# Mutating a minibinder against a FAS1-like dehydratase domain

The surface covered by the binder had two main parts: an exposed β-strand edge, and a helix and adjoining loops bearing tryptophans and small nonpolar residues. Charged side chains bordered both. This surface belonged to a bacterial FAS1-like dehydratase domain-containing protein, and a 63-residue minibinder met it with an N-terminal strand and a group of helices.

Target sequence: MTLITDRLRAAIGVWHEQDGPVFPIDSSDIRRWAIATYWPQQPPRLFWDEDYARTTRWGGVIAPDDFNPFAWPIQPPDAGPAQYALPQPGEPGQRVLNGGVEFTFGEPMRPGDLITGRWRIKEATEREGRLGQMLYVRLERELRNQRGEIVRTRIDTLIRY

Starting binder sequence: RKRKIRMNNKEFKKKAKEKLKILAKYLGIPDELVDEFVDDVADTISFDDFMVLIFFLYEIIKE

Predicted starting complex, target first:
């Protein structure tokens, strides 16, 4: 009947801080990311041209929307957010689908910023579909800068059935 | 005024295939293998994992 286990229910709403040391974003990190992800096109000047970026409403270089400040961790994290949403052996809903992602953007990330993150299972809902009972697990990751401002919130949807 | 971007799994697969074929062409990997790869992994990897993969492939190309 229900795909929501006690394990999953207990995890809903509980924030987990991302572990590990935090390093300032470097303009070189932003530039290299933009070069790679826009290849073979020249990335927008906002991401690498200090003189140009100074003239914009941003007043300087900013990171692109898809920049991941945690792409190169010093050590693998002990647990990722998806691990709590994925089925354990013997749980119902062993089949998994990627239900998409939603980004909400706040302040831009800038060279010198110290970005921290926290994540939670925001909600889990069941819905009957054409193929039977389906479980939608929404994973929320929230990134903040050193001033406590939200730079990005992300919700991934994991579907189990 | 909060800006939002949404991408469902179908949109993710399409974009992943398009971007990876660009990079794969420089590496001599045929489009058919890219399609197969994306179809095999798109339900199990995150958007962040995919973006890191693009970064890695670019690093290989520039060598």

All structures were computed, and the effect of each change was judged from the predicted interface, not from measurement. Each candidate was made from the best design so far, called the template.

## The first helix and the tryptophan loop

Candidate 1 changed lysine 19 to isoleucine and isoleucine 61 to valine, and was strongly disfavored by the calculation. The binder's Lys19, in the first helix, had hydrogen-bonded to the target backbone at Thr37 and Trp39, while its Ile61, in the third helix, only grazed Trp39. The variant could not be placed reliably on the target. An isoleucine side chain cannot donate hydrogen bonds, which may explain the result, although the two mutations were not separated.

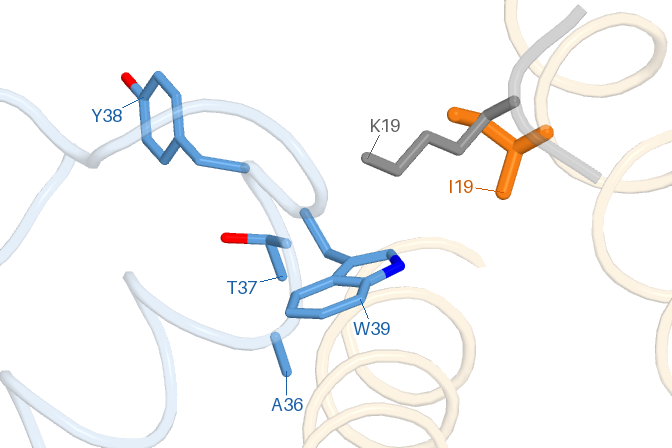
Lysine 19 to isoleucine, overlaid on the earlier pose near target Thr37 and Trp39, with the old side chain gray, the new one orange and target residues blue. In every panel, a dashed line is a polar contact in that particular model; only those that persist from model to model count as bonds in the text.

Candidate 2 combined isoleucine 22 to proline with aspartate 43 to asparagine, and the calculation favored it. In the first helix, Ile22 had rested against target Pro40, and proline reached both Pro40 and Trp39. Proline rings often stack well on aromatic faces, which could offset their usual cost in a helix. In a binder loop, Asn43 exchanged the aspartate's contact with target Leu97 for a hydrogen bond to the backbone of target Asn98.

Elsewhere, binder Asp48 and Lys62 settled against target Arg154 and Trp39, respectively, and binder Phe47 lost contact with target Phe103. Either mutation could have produced the gain, and both were carried forward in the new template.

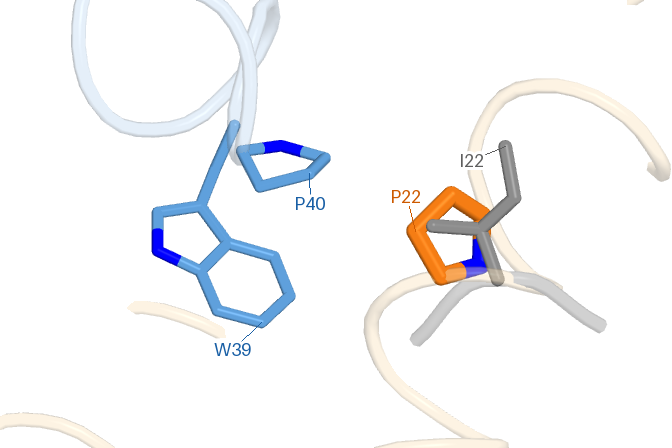
Isoleucine 22 to proline beside target Trp39 and Pro40.

## The helical face and the strand edge

The calculation strongly disfavored candidate 3, phenylalanine 55 to asparagine with glutamate 59 to leucine. In the binder's third helix, Phe55 had nestled among target Arg32, Trp33, Ala36 and Trp72, and Glu59 had formed a salt bridge with that same arginine. No dependable binding mode emerged. The likely cost was the joint loss of a broad nonpolar surface and a complementary charge.

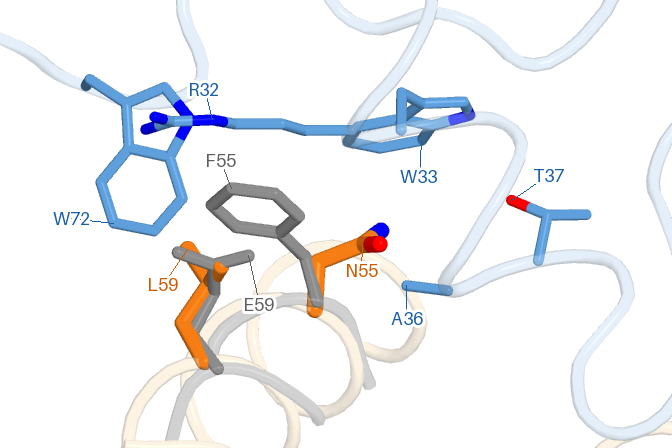
Phenylalanine 55 to asparagine and glutamate 59 to leucine, with target Arg32, Trp33, Ala36 and Trp72.

Candidate 4, methionine 7 to phenylalanine with phenylalanine 55 to histidine, was also strongly disfavored, and its position on the target was uncertain. Binder Met7 had paired with target Val101 through a backbone hydrogen bond, which phenylalanine could in principle retain. Histidine kept a ring at binder position 55, but a smaller, more polar one. Together with candidate 3, this suggested that the target's tryptophans suit a nonpolar partner there, though a second mutation clouded each case.

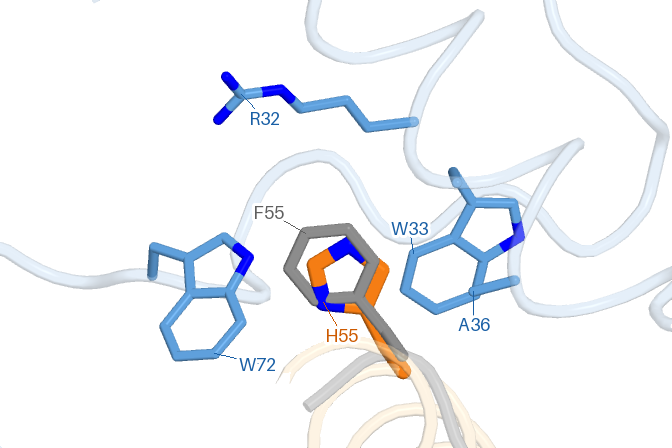
Phenylalanine 55 to histidine among target Arg32, Trp33, Ala36 and Trp72.

In candidate 5, arginine 6 to histidine and serine 46 to glutamate were together disfavored. Arg6, on the binder strand, had lain along target Glu102 in a salt bridge, whereas the shorter, mostly neutral histidine only brushed Glu102 and neighboring Val101. The binder's loop residue Ser46 had lightly met target Arg154, and glutamate brought a negative charge near target Asp156. Lost attraction and added repulsion may both have contributed.

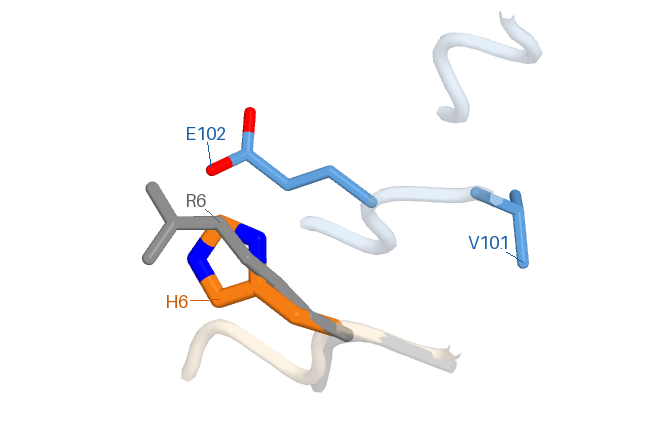
Arginine 6 to histidine opposite target Val101 and Glu102.

Candidate 6 carried arginine 3 to leucine and tyrosine 58 to tryptophan, a pair that the calculation heavily disfavored. Binder Arg3 had formed a salt bridge with target Asp65 and met target Phe105 through packing and backbone hydrogen bonding. Tyr58, in the binder's third helix, had fitted against target Ile35, Ala36 and Trp39. Leucine could not supply the charge, and tryptophan may have been too bulky, but there was no reliable complex in which to check either idea.

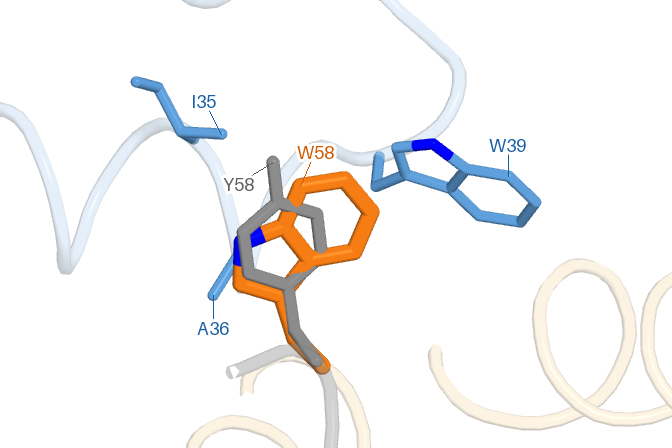
Tyrosine 58 to tryptophan near target Ile35, Ala36 and Trp39.

Methionine 7 to glutamate and tyrosine 58 to arginine made up candidate 7, which was strongly disfavored. The prediction settled on no clear arrangement. Both mutations introduced charge where the template faced nonpolar target residues: Val101 on the strand, and Ile35, Ala36 and Trp39 around the end of the helix. Burying a charge without a partner is costly, so either could have been responsible.

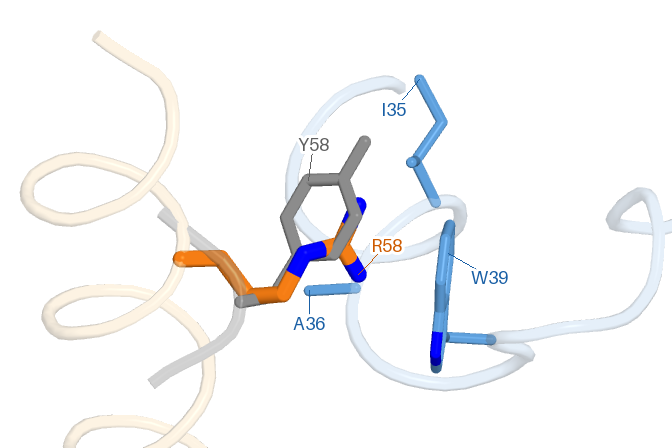
Tyrosine 58 to arginine near target Ile35, Ala36 and Trp39.

Candidate 8 paired proline 22 to leucine with tyrosine 58 to arginine and was likewise disfavored by a wide margin. In the template, both binder residues had touched target Trp39, so replacing their rings with flexible chains may have loosened the fit around it. The variant's placement was too uncertain to confirm this.

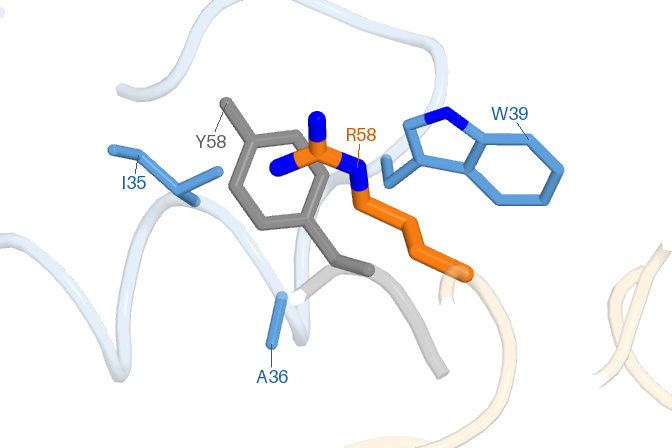
Target Ile35, Ala36 and Trp39 around the mutation of tyrosine 58 to arginine.

The calculation strongly disfavored candidate 9, lysine 19 to tyrosine with methionine 51 to glutamine, and gave no trustworthy complex. In the template, Lys19 had hydrogen-bonded to the backbone of target Thr37, and binder Met51, in the third helix, had leaned on target Trp33 and Thr37. Tyrosine probably could not reproduce the lysine's bonding geometry, and glutamine offered a polar amide in place of a greasy side chain.

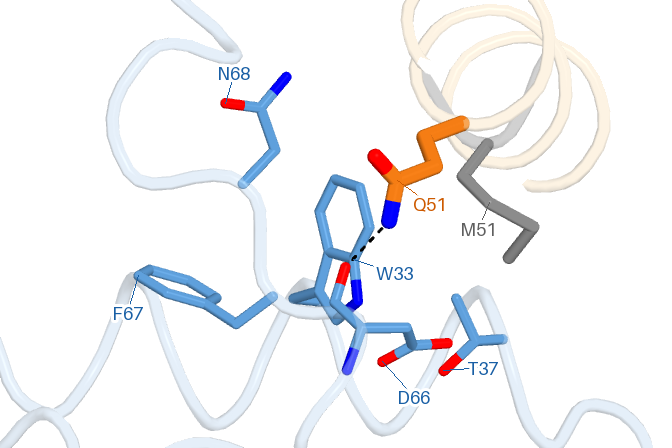
Methionine 51 to glutamine, with target Trp33, Thr37, Asp66 and Asn68.

Candidate 10, arginine 1 to phenylalanine with proline 22 to isoleucine, was strongly disfavored and could not be positioned with confidence. Binder Arg1 had made no consistent target contact, while binder Pro22 had sat against target Trp39 and Pro40. The result fitted a preference for proline over both isoleucine and leucine. However, the starting design had formed an interface with Ile22, so the contacts did not fully explain so large a drop.

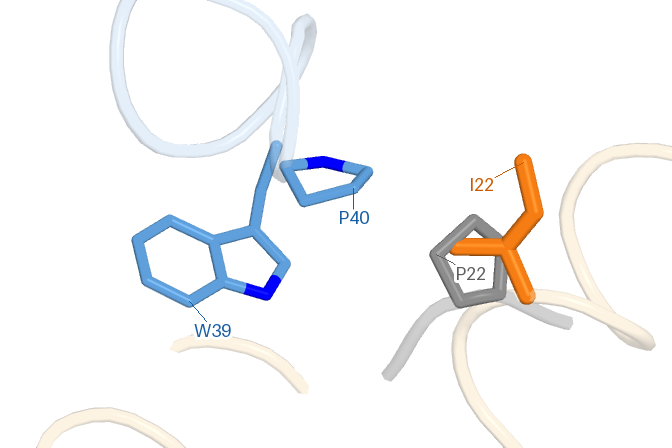
Proline 22 to isoleucine beside target Trp39 and Pro40.

With alanine 42 to histidine and tyrosine 58 to isoleucine, candidate 11 was heavily disfavored. His42, in the binder's second helix, kept the alanine's backbone hydrogen bond to target Asn98. Binder Ile58 still reached target Ala36 and Trp39, but no longer Ile35. Binder Asp48 and Lys62 also lost their packing against the target, although binder Asn9 gained a hydrogen bond to the Asn98 backbone. Tryptophan, arginine and isoleucine at position 58 had all appeared in disfavored pairs, suggesting that tyrosine's shape mattered beyond hydrophobicity alone.

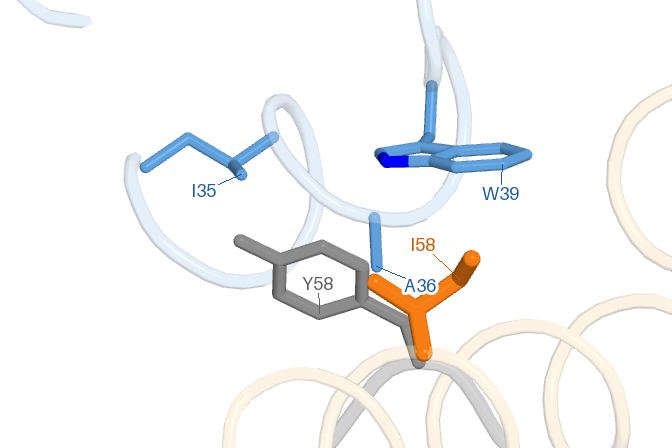
Tyrosine 58 to isoleucine against target Ile35, Ala36 and Trp39.

## The polar patch beside the third helix

Candidate 12 introduced aspartate 48 to glutamate and valine 52 to threonine, and was strongly favored by the calculation. Binder Asp48 had formed a salt bridge with target Arg154. Glutamate, longer by one methylene, bridged to both Arg152 and Arg154 of the target and lay against its Asn68. Binder Val52 had touched target Trp33 and Asn68, and threonine, similar in shape but bearing a hydroxyl, instead hydrogen-bonded to Asn68. Binder Phe56 also gained contact with target Ala71.

Longer reach and better polar pairing plausibly explained the gain, though their shares were unknown. This candidate became the template.

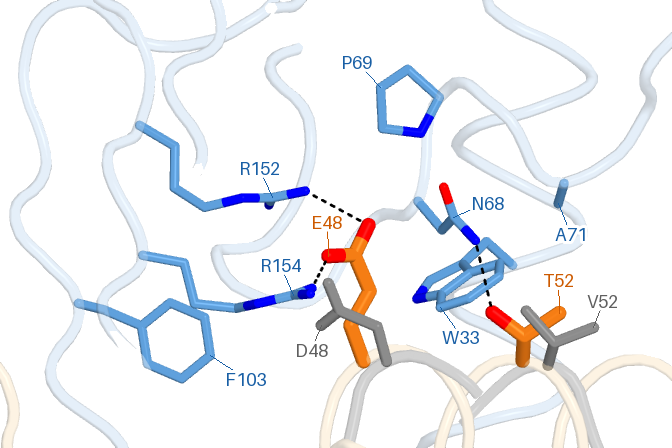
Aspartate 48 to glutamate and valine 52 to threonine, with target Trp33, Asn68, Arg152 and Arg154.

## The paired strand and the aromatic contacts

Candidate 13, leucine 23 to phenylalanine with phenylalanine 47 to tyrosine, was neither favored nor disfavored. In the binder's first helix, Phe23 met target Trp39 as leucine had. In its third helix, Phe47 had lacked a stable contact, and tyrosine only skimmed target Asp66 and Phe103. Binder Met7 and Phe56 lost their packing against target Val101 and Ala71, respectively. The larger side chains appeared tolerated without net benefit, and the template was kept.

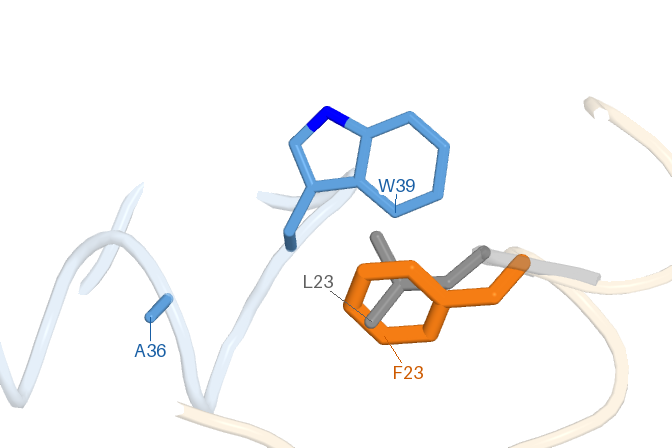
Leucine 23 to phenylalanine near target Ala36 and Trp39.

The calculation was similarly indifferent to candidate 14, isoleucine 5 to leucine with phenylalanine 47 to tyrosine. Binder Leu5 preserved the backbone hydrogen bond to target Phe103, while its side-chain contact shifted from target Phe105 to Phe103. Binder Tyr47 also rested on Phe103. Trading one aromatic neighbor for another seemed to change little, and neither mutation was carried forward.

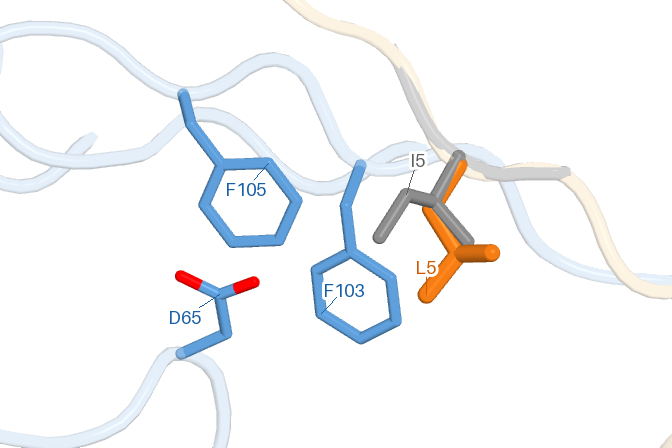
Isoleucine 5 to leucine, with target Asp65, Phe103 and Phe105.

Candidate 15 joined lysine 4 to glycine with leucine 23 to phenylalanine and was strongly disfavored. Binder Lys4 had lain across target Thr104, whereas glycine made only a glancing contact with target Phe103. Binder Phe23 still met target Trp39. The binder's Arg3 lost its packing against target Phe105, and its Arg1 came to touch target Trp58. Glycine lacks a side chain and tends to destabilize β-strands, so this end of the binder may have loosened.

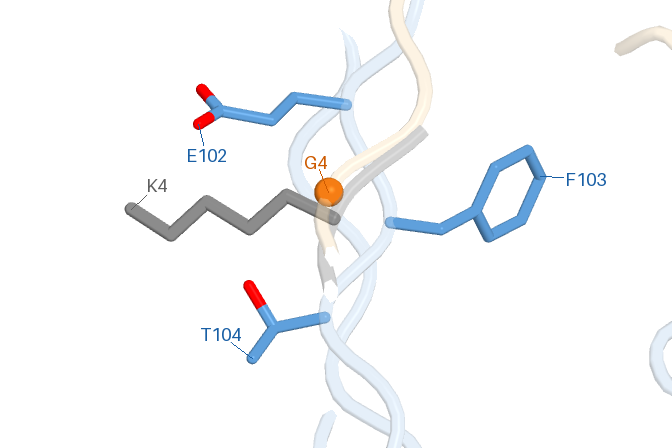
Lysine 4 to glycine opposite target Glu102, Phe103 and Thr104.

The calculation also strongly disfavored candidate 16, lysine 4 to glycine with isoleucine 5 to leucine. Binder Leu5 behaved as before, retaining its backbone bond to target Phe103, but binder positions 2 and 4 both lost contact with target Thr104. Phe23 and Leu5 had each been tolerated in the binder alongside Tyr47 and disfavored alongside Gly4. That pattern pointed toward the glycine, although it was never tried alone.

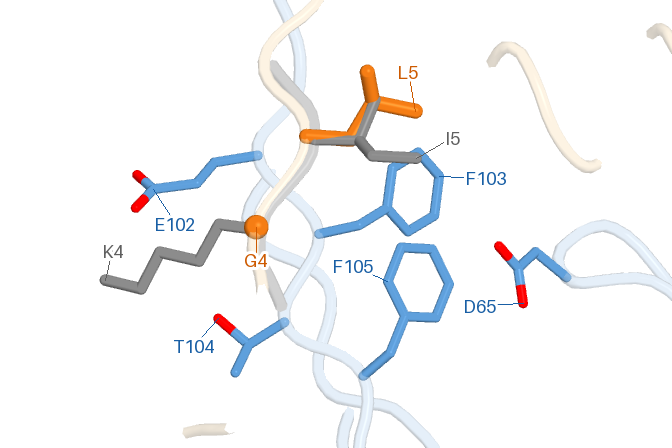
Lysine 4 to glycine and isoleucine 5 to leucine along target Phe103, Thr104 and Phe105.

## The whole interface

Candidate 12 was the best design overall, strongly favored by the calculation over the start. It carried isoleucine 22 to proline, aspartate 43 to asparagine, aspartate 48 to glutamate and valine 52 to threonine, and its interface was predicted with confidence.

Final binder sequence: RKRKIRMNNKEFKKKAKEKLKPLAKYLGIPDELVDEFVDDVANTISFEDFMTLIFFLYEIIKE

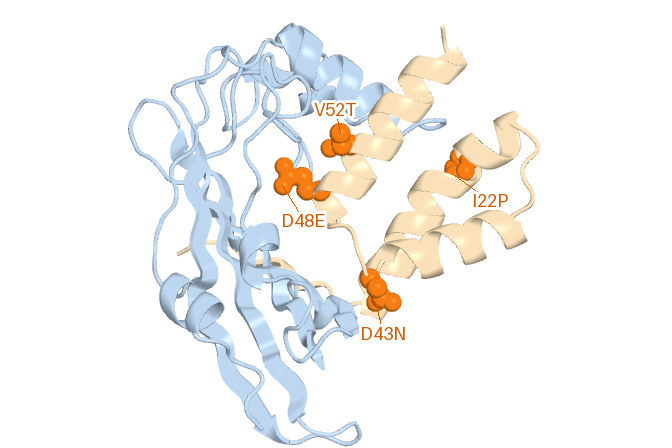
The final complex, with the target pale blue, the binder pale orange and side chains that differ from the start as orange spheres.

Because mutations came in pairs, the preferences at single positions remained inferences. Along the target's strand edge, the predictions favored a binder strand pairing through residues 3, 5 and 7 with target Phe105, Phe103 and Val101. They also favored arginines at binder positions 3 and 6, facing target Asp65 and Glu102, and a side chain at position 4 to cover target Thr104.

On the helical face, the favored binder placed nonpolar Met51 and aromatic Phe55 and Tyr58 against the target helix, and surrounded target Trp39 with its own Pro22, Leu23 and Tyr26. Its polar groups had specific partners: Lys19 met the backbone of target Thr37, Glu59 met target Arg32, the long acidic Glu48 reached target Arg152 and Arg154, and the Thr52 hydroxyl met target Asn68.

Conservative changes at binder positions 5, 23 and 47 appeared tolerated. The predictions favored avoiding glycine within the strand, acid near target Asp156, polar replacements at positions 51 and 55, and the loss of Lys19, Pro22, Tyr58 or the salt bridges bordering the nonpolar surface.